A tyrosine on a β-strand of type-4 uracil-DNA glycosylase, an enzyme that removes uracil from DNA, offers a binder both an aromatic ring and backbone hydrogen bonds. The binder examined here is a helical protein of 63 residues. All structures are predicted, and every outcome is computed from them rather than measured.

Target sequence: MKKYPSMKSIKQNVLICKKCNLCNDRKNAVPGKGNQNADIVFIGEAPGKNEDLLGEPFVGIAGKKLDDALKNSGLARNEVYITNIVKCRPPKNRAPNDTERMTCNDYLENELTIIKPKIICLMGNTAYHSILDGKEISKNHGRLIYKNNRVYFVTFHPAAIIYNQKLGKIFSADIKKMVSILQKLNKKHRD

Starting binder: QKYTDEQLEFLAALLLVIIEEKMSEGASKEEIAEALENFEFDDDNEDVKKVVKAAIEAVKKMQ

Predicted starting complex, target first:
């Protein structure tokens, strides 16, 4: 696995990356963004149309749903770090394939190794499957998983709310639960 | 892989948080112990298993 010495180096390499076929149709590669010392890292699937145009993660409709849930939990976007399994938009917003996820993974692993978050929030089936080999997000949302000295929290992708408005309340409740756990964890374990 | 003491202390703190969350929901000690027994950790590490088991036994001994 390739190692990067800093978050700046990761961003620079993502911006010019040509390691997989997703580079061929993207307008902009989309590095992760936010607090490089965040206690929470959010991991989505892939850049969408607005993210591809602007070069920033979660700036479309799904991003607004994430912002609403963060606000309801007393967090600003700049207090967390937000990234995706792949850093380039798949054509027509299809899910990234196995080769694309595996090829792009070095950036994500380096982000996590540098940031060292207390909780890693996996948003949606693609993130859950890619990282934990998990499935059936509807049955497993709101759970904590401890693996390889990392704490994962699993929830829906906020884009799912667009297609099922009932998930908005569930997503917000999941994020609130995760933040409550983090706050209590910070009281019991200081660094 | 062998975990450091700091890593195991972090896991212990996490398990205490799970216990407290369940207590705040009004769960009995039996329901809390069941929640810990069903806690998903995908790790075959012996030290991790011992910490989790100790938390379950401590809950069973609560008043």
């Amino acid at each position: 696995m390739k190692k990067y010495p800093s978050m700046k180096s990761i961003k620079q390499n993502v911006l010019i990356c040509k390691k997989c076929n997703l580079c061929n149709d993207r307008k902009n590669a989309v590095p992760g963004k936010g607090n490089q010392n965040a206690d929470i890292v959010f991991i989505g699937e892939a850049p969408g149309k607005n993210e591809d145009l602007l070069g920033e993660p979660f700036v479309g409709i799904a991003g607004k749903k994430l912002d609403d849930a963060l606000k309801n939990s007393g967090l600003a976007r700049n207090e967390v770090y937000i990234t995706n399994i792949v850093k380039c938009r798949p054509p027509k917003n299809r899910a990234p394939n196995d080769t694309e996820r595996m090829t792009c993974n070095d950036y994500l692993e380096n982000e996590l190794t540098i940031i060292k978050p207390k909780i890693i929030c996996l948003m949606g089936n693609t993130a859950y499957h890619s990282i934990l080999d998990g499935k059936e997000i509807s049955k497993n949302h709101g759970r904590l998983i401890y693996k390889n000295n990392r704490v994962y929290f699993v929830t829906f992708h906020p884009a799912a709310i667009i297609y099922n408005q009932k998930l908005g309340k569930i997503f917000s409740a999941d994020i609130k639960k995760m933040v409550s756990i983090l706050q209590k964890l910070n009281k019991k374990h200081r660094d | 892989q062998k975990y450091t003491d700091e890593q195991l202390e972090f896991l212990a703190a996490l398990l205490l948080v799970i216990i407290e969350e369940k207590m705040s929901e009004g769960a009995s000690k039996e329901e809390i112990a069941e929640a810990l027994e069903n806690f998903e950790f995908d790790d075959d590490n012996e030290d991790v298993k011992k910490v989790v088991k100790a938390a379950i036994e401590a809950v069973k001994k609560m008043q």

That tyrosine, Tyr146, is surrounded by the binder's Tyr3, Leu11, Phe39, Phe41 and Val48. The binder's first helix lies along a target helix bearing Ile181, Lys184, Leu185, Lys188 and His189, while its second helix and the following loop meet the strand.

The first variant, combining Gln7Leu, Phe10Gln and Leu11Tyr in the first helix, is predicted to reduce affinity greatly. Originally, Gln7 meets the target's Asn149, Leu11 touches Tyr146, and Phe10 lies against Lys118, Val151, Leu185 and His189. The variant cannot be placed reliably on the target. Losing the nonpolar ring at position 10 is a plausible cause, although the mutations cannot be separated.

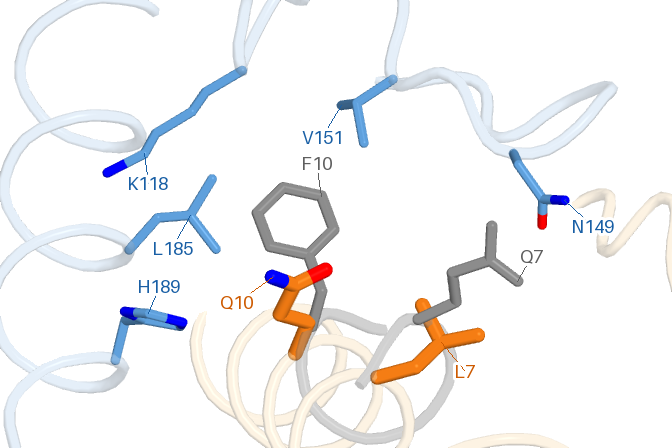
Phe10Gln and Gln7Leu near the target's Lys118, Asn149, Val151, Leu185 and His189, with old side chains in gray, new ones in orange and target residues in blue. In every panel, a dashed line is a polar contact in that particular model; some don't hold up in repeat predictions, and the text doesn't count them.

With Gln7Glu introduced, predicted affinity holds about steady. Glutamate, similar in shape to glutamine, keeps the contact with Asn149 and adds a hydrogen bond to it. Such a bond may gain little over bonding to water, and the starting design is retained.

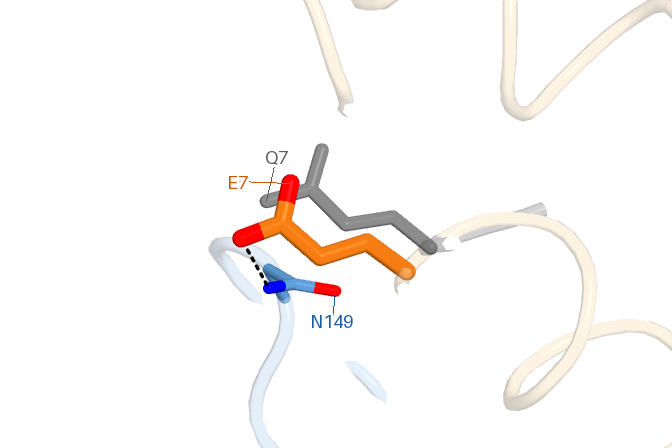
Gln7Glu beside the target's Asn149.

The Leu11Phe, Phe39Trp and Phe41Ala variant shows poorer predicted binding. Phe11 and Trp39 still reach Tyr146, but position 39 loses Leu144, and the small Ala41 only grazes the tyrosine. The binder's Glu40 also loses its salt bridge to Arg143, its contact with Ile145 and its backbone hydrogen bond to Tyr146, suggesting that the reshaped cluster fits the strand less well.

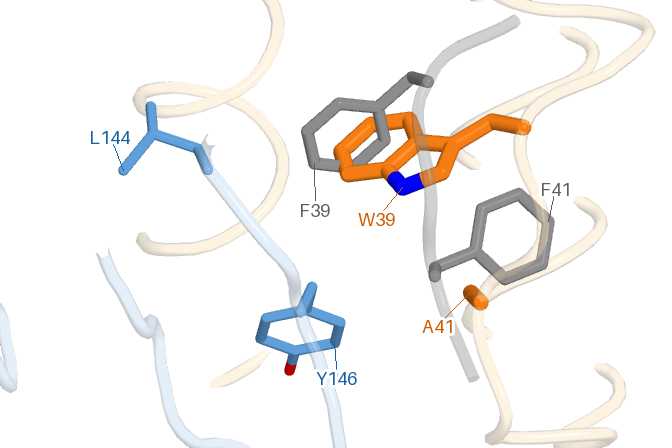
Phe39Trp and Phe41Ala with the target's Leu144 and Tyr146.

Asp43Glu is predicted to enhance affinity, and becomes the best design so far. Neither residue at this loop position makes a lasting target contact in this comparison. However, the neighboring Asp42 gains a hydrogen bond to the backbone of the target's Asn148, while Ala13 eases away from Lys188. The benefit may be indirect, arising from how the loop settles.

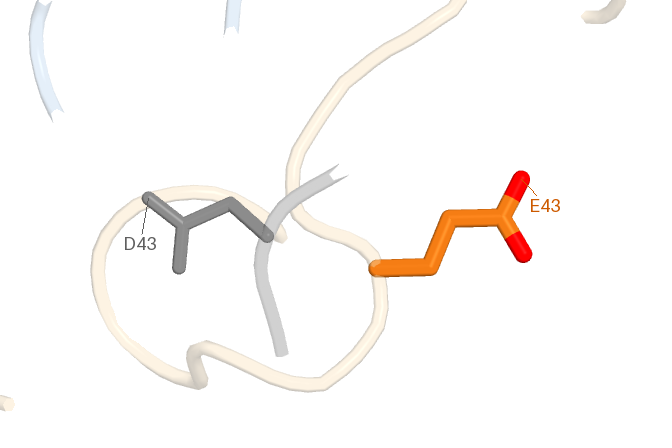
Asp43Glu, with the old binder laid onto the new pose and no target residue close enough to draw.

With Phe10Arg and Val51Leu introduced, predicted affinity falls. Position 51, in the third helix, stays clear of the target. Arg10 gives up the phenylalanine's contacts and only brushes His189. A positive charge probably suits this largely nonpolar patch beside Lys118 poorly, though an internal effect of Leu51 cannot be excluded.

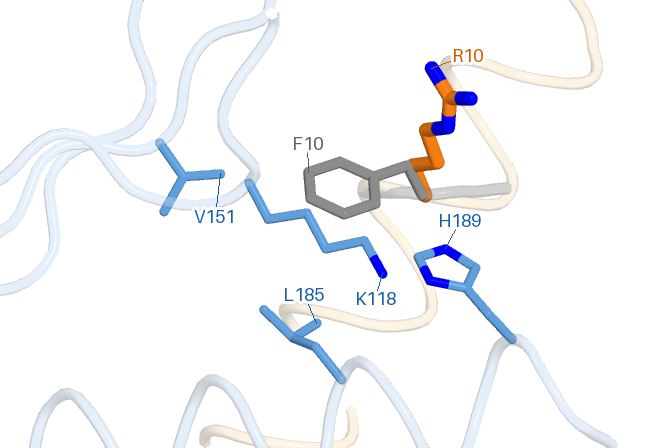
Phe10Arg with the target's Lys118, Val151, Leu185 and His189.

The Ala13Leu, Leu14Val and Ala58Lys variant shows weaker modelled binding. In the first helix, Leu13 reaches Lys188, which alanine only skims, but the shorter Val14 keeps Leu185 and loses Val151. The binder's Phe10 also parts from His189. Position 58, in the third helix, remains outside the interface.

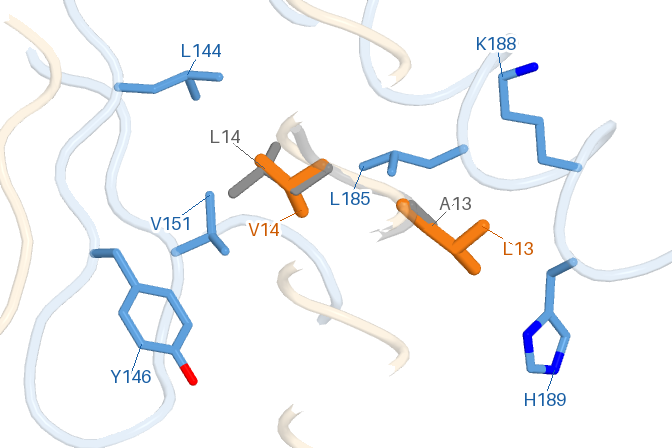
Leu14Val and Ala13Leu near the target's Val151, Leu185, Lys188 and His189.

Phe39His, compared with the best design so far, is predicted to reduce affinity. Phenylalanine at the end of the second helix rests against Leu144 and Tyr146, whereas histidine makes only slight contact with Leu144. The binder's Leu14 gains contact with Tyr146, but hydrogen bonds from Glu21 to Ser180 and from Asp42 to Asn148 disappear. The smaller, more polar ring appears to cover this hydrophobic surface inadequately.

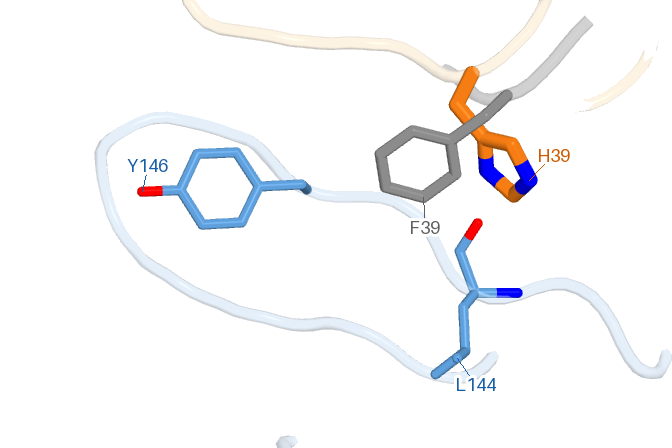
Phe39His with the target's Leu144 and Tyr146.

With Ala13Leu and Leu14Val introduced as a pair, predicted affinity falls. Leu13 again reaches Lys188, while Val14 loses Val151 and Phe10 loses His189. The pair is therefore unfavorable in this design even without Lys58, although the share of each mutation is unresolved.

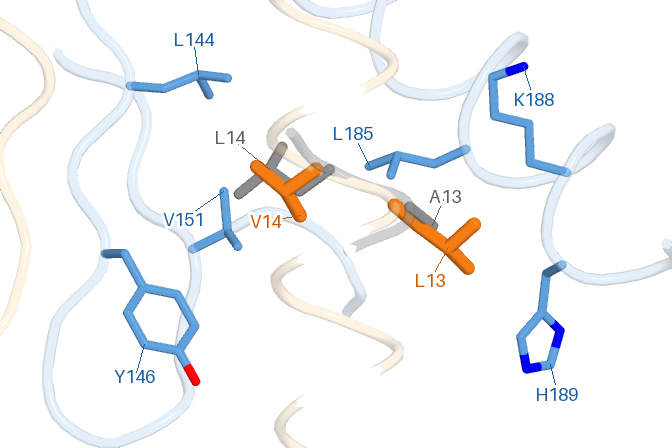
Leu14Val and Ala13Leu with the target's Leu144, Tyr146, Val151, Leu185, Lys188 and His189.

The Leu11Arg, Leu16Met and Val17Leu variant shows far poorer predicted binding and yields no dependable model of the complex. Beforehand, Leu11 touches Tyr146, Leu16 touches Lys188, and Val17 sits among Ile181, Lys184, Leu185 and Lys188. A charge in the cluster around the tyrosine, or extra bulk against the target helix, could each be responsible.

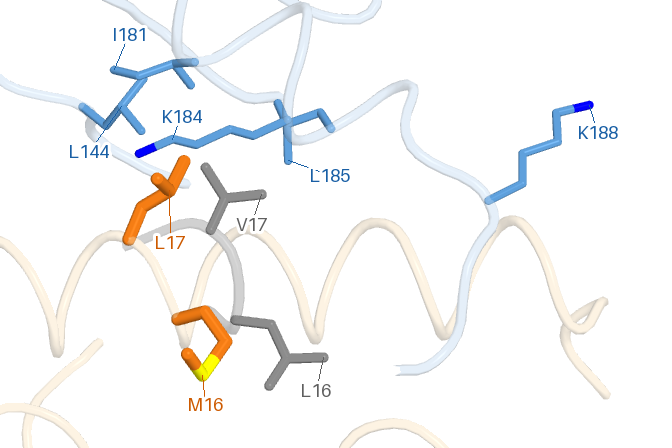
Val17Leu and Leu16Met near the target's Ile181, Lys184, Leu185 and Lys188.

Together, Leu14Val, Asn38Asp and Glu40Thr are predicted to enhance affinity, and all are carried forward. Val14 now retains both Val151 and Leu185. In the second helix, Asp38 forms a salt bridge with Arg143, which asparagine scarcely reaches. Thr40 lies against Tyr146, and the binder's Phe39 takes over the backbone hydrogen bond to that residue while adding Ile145 and Val151. This rearrangement along the strand may outweigh the contacts lost between Glu21 and the target's Ser180 and Ile181, and between Phe41 and Tyr146.

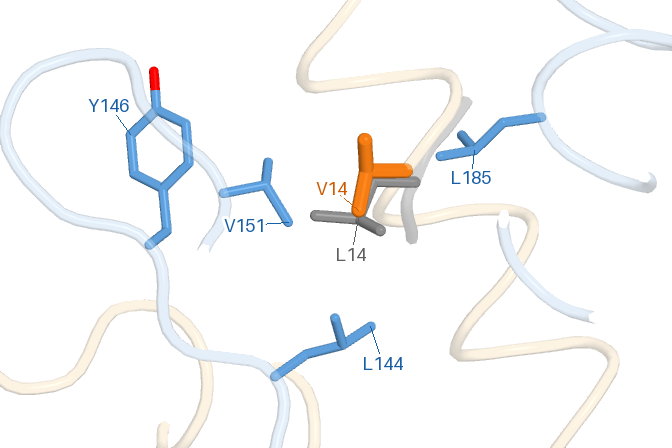
Leu14Val with the target's Leu144, Tyr146, Val151 and Leu185.

With Tyr3Gln and Glu6Ala introduced near the binder's N-terminus, predicted affinity is essentially unchanged, and neither is kept. Tyr3 touches Asn149 and bonds to its backbone, and glutamine also supplies a hydrogen bond to that residue. Ala6 gives up only a marginal contact with His189. This edge of the interface seems tolerant.

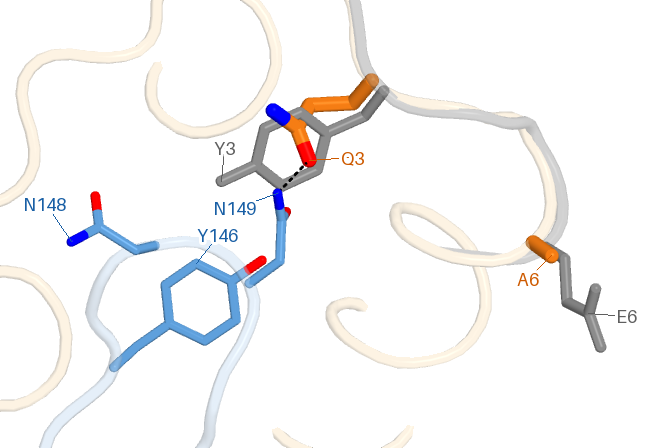
Tyr3Gln and Glu6Ala near the target's Tyr146, Asn148 and Asn149.

The Glu9Lys and Ala13Leu variant shows better predicted binding and becomes the best design so far. Lys9 drops the glutamate's faint contact with His189, and Leu13 now settles against that ring, rather than Lys188 as before. The binder's Phe10 loses Val151 and His189, while Phe41 gains Ile145 and Asp42 gains Lys147. Leu13 and Val14 now coexist favorably, which suggests that their effect depends on the surrounding mutations.

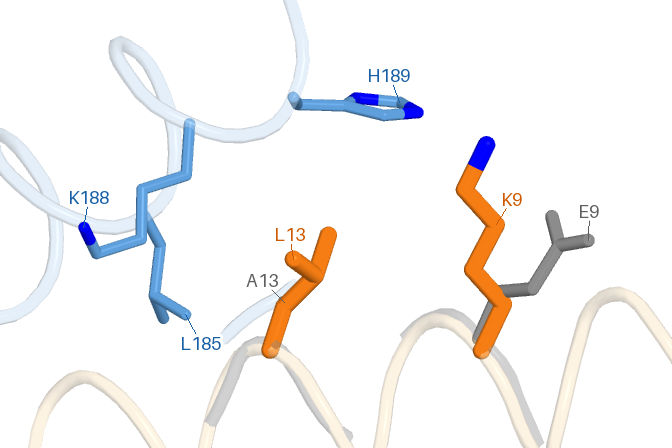
Ala13Leu and Glu9Lys with the target's Leu185, Lys188 and His189.

Leu13His is predicted to reduce affinity. Histidine contacts Lys188 instead of His189, and Asp42 loses Lys147, although Phe10 regains Val151. This single mutation supports a role for leucine, probably as a nonpolar partner for His189.

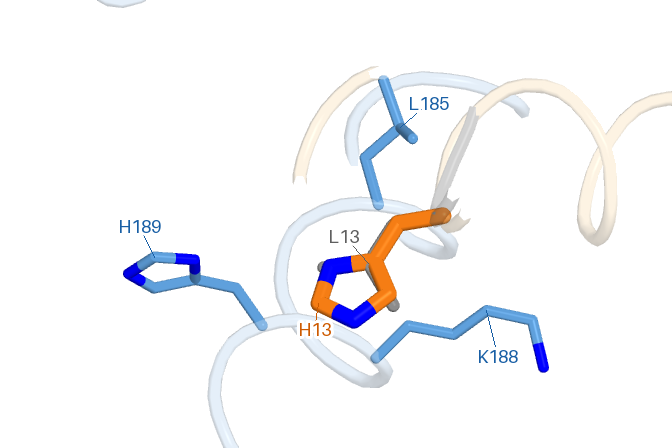
Leu13His with the target's Leu185, Lys188 and His189.

With Ala33Ile and Lys49Leu introduced, predicted affinity stays about level, and neither is adopted. These positions, in the second and third helices, have no stable target contact before or after, so the added hydrophobic surface finds no partner on the target. Asp42 loses Lys147 here too, without evident cost.

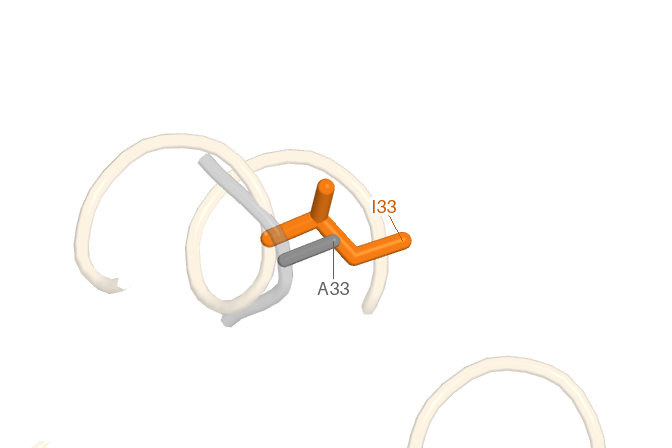
Ala33Ile, with no target residue close enough to draw.

The Gln7Tyr and Val48Met variant shows far poorer predicted binding. Tyr7 abandons Asn149, while Met48, in the third helix, still touches Tyr146. The binder's Tyr3 loses Tyr146 and its hydrogen bond to Asn149, and Val14 loses Val151. New contacts from Phe10 to Val151 and from the Asp38 backbone to Arg143 do not compensate. Either larger side chain could be crowding the region around Tyr146.

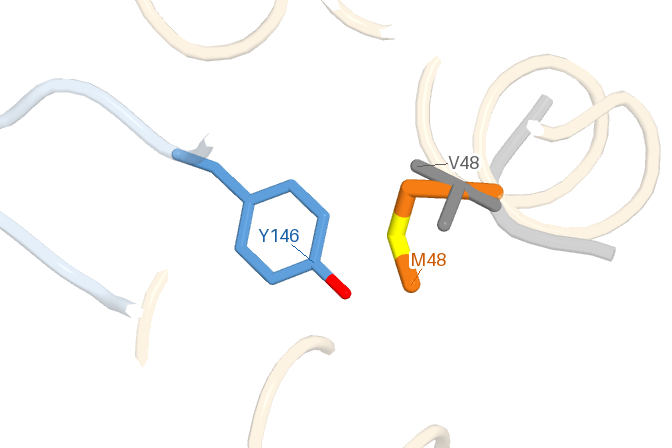
Val48Met beside the target's Tyr146.

The best design overall carries Glu9Lys, Ala13Leu, Leu14Val, Asn38Asp, Glu40Thr and Asp43Glu, and is predicted to bind far better than the starting design. In its confidently modelled interface, Glu43 touches Tyr146 and bonds to the Asn148 backbone, and Asp42 forms a salt bridge with Lys147. The bridge from Asp38 to Arg143 does not persist.

Final binder: QKYTDEQLKFLALVLLVIIEEKMSEGASKEEIAEALEDFTFDEDNEDVKKVVKAAIEAVKKMQ

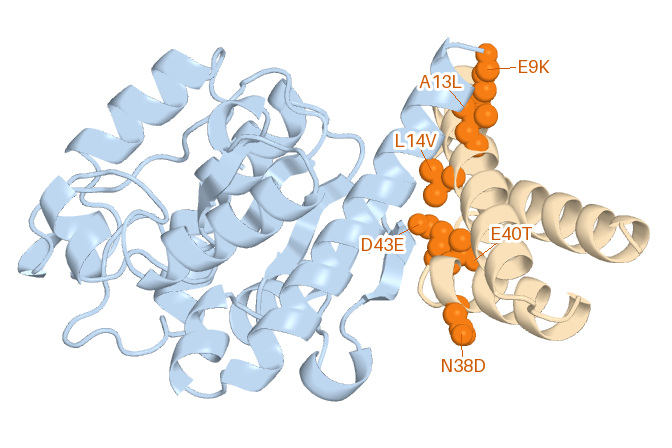
The final complex, with the target in pale blue, the binder in pale orange and the side chains that differ from the start as orange spheres.

For this target, the predictions favor a closely fitted, mostly nonpolar cluster around Tyr146, including the binder's Leu11 and Val48. The clearest preference there is phenylalanine at position 39, covering the strand and pairing with its backbone. Against the target helix, they favor aliphatic residues at binder positions 13, 14 and 17, with Leu13 meeting His189, and retention of the neighboring Phe10. Acidic residues suit the rim, where Glu20, Glu21 and Asp42 pair with the target's Lys188, Lys184 and Lys147, and glutamate is preferred to aspartate at position 43. The predictions disfavor histidine at binder positions 13 and 39. Less certainly, because these mutations occur only in combination, they also disfavor polar or charged residues at positions 10 and 11 and added bulk at positions 7, 17, 39 and 48.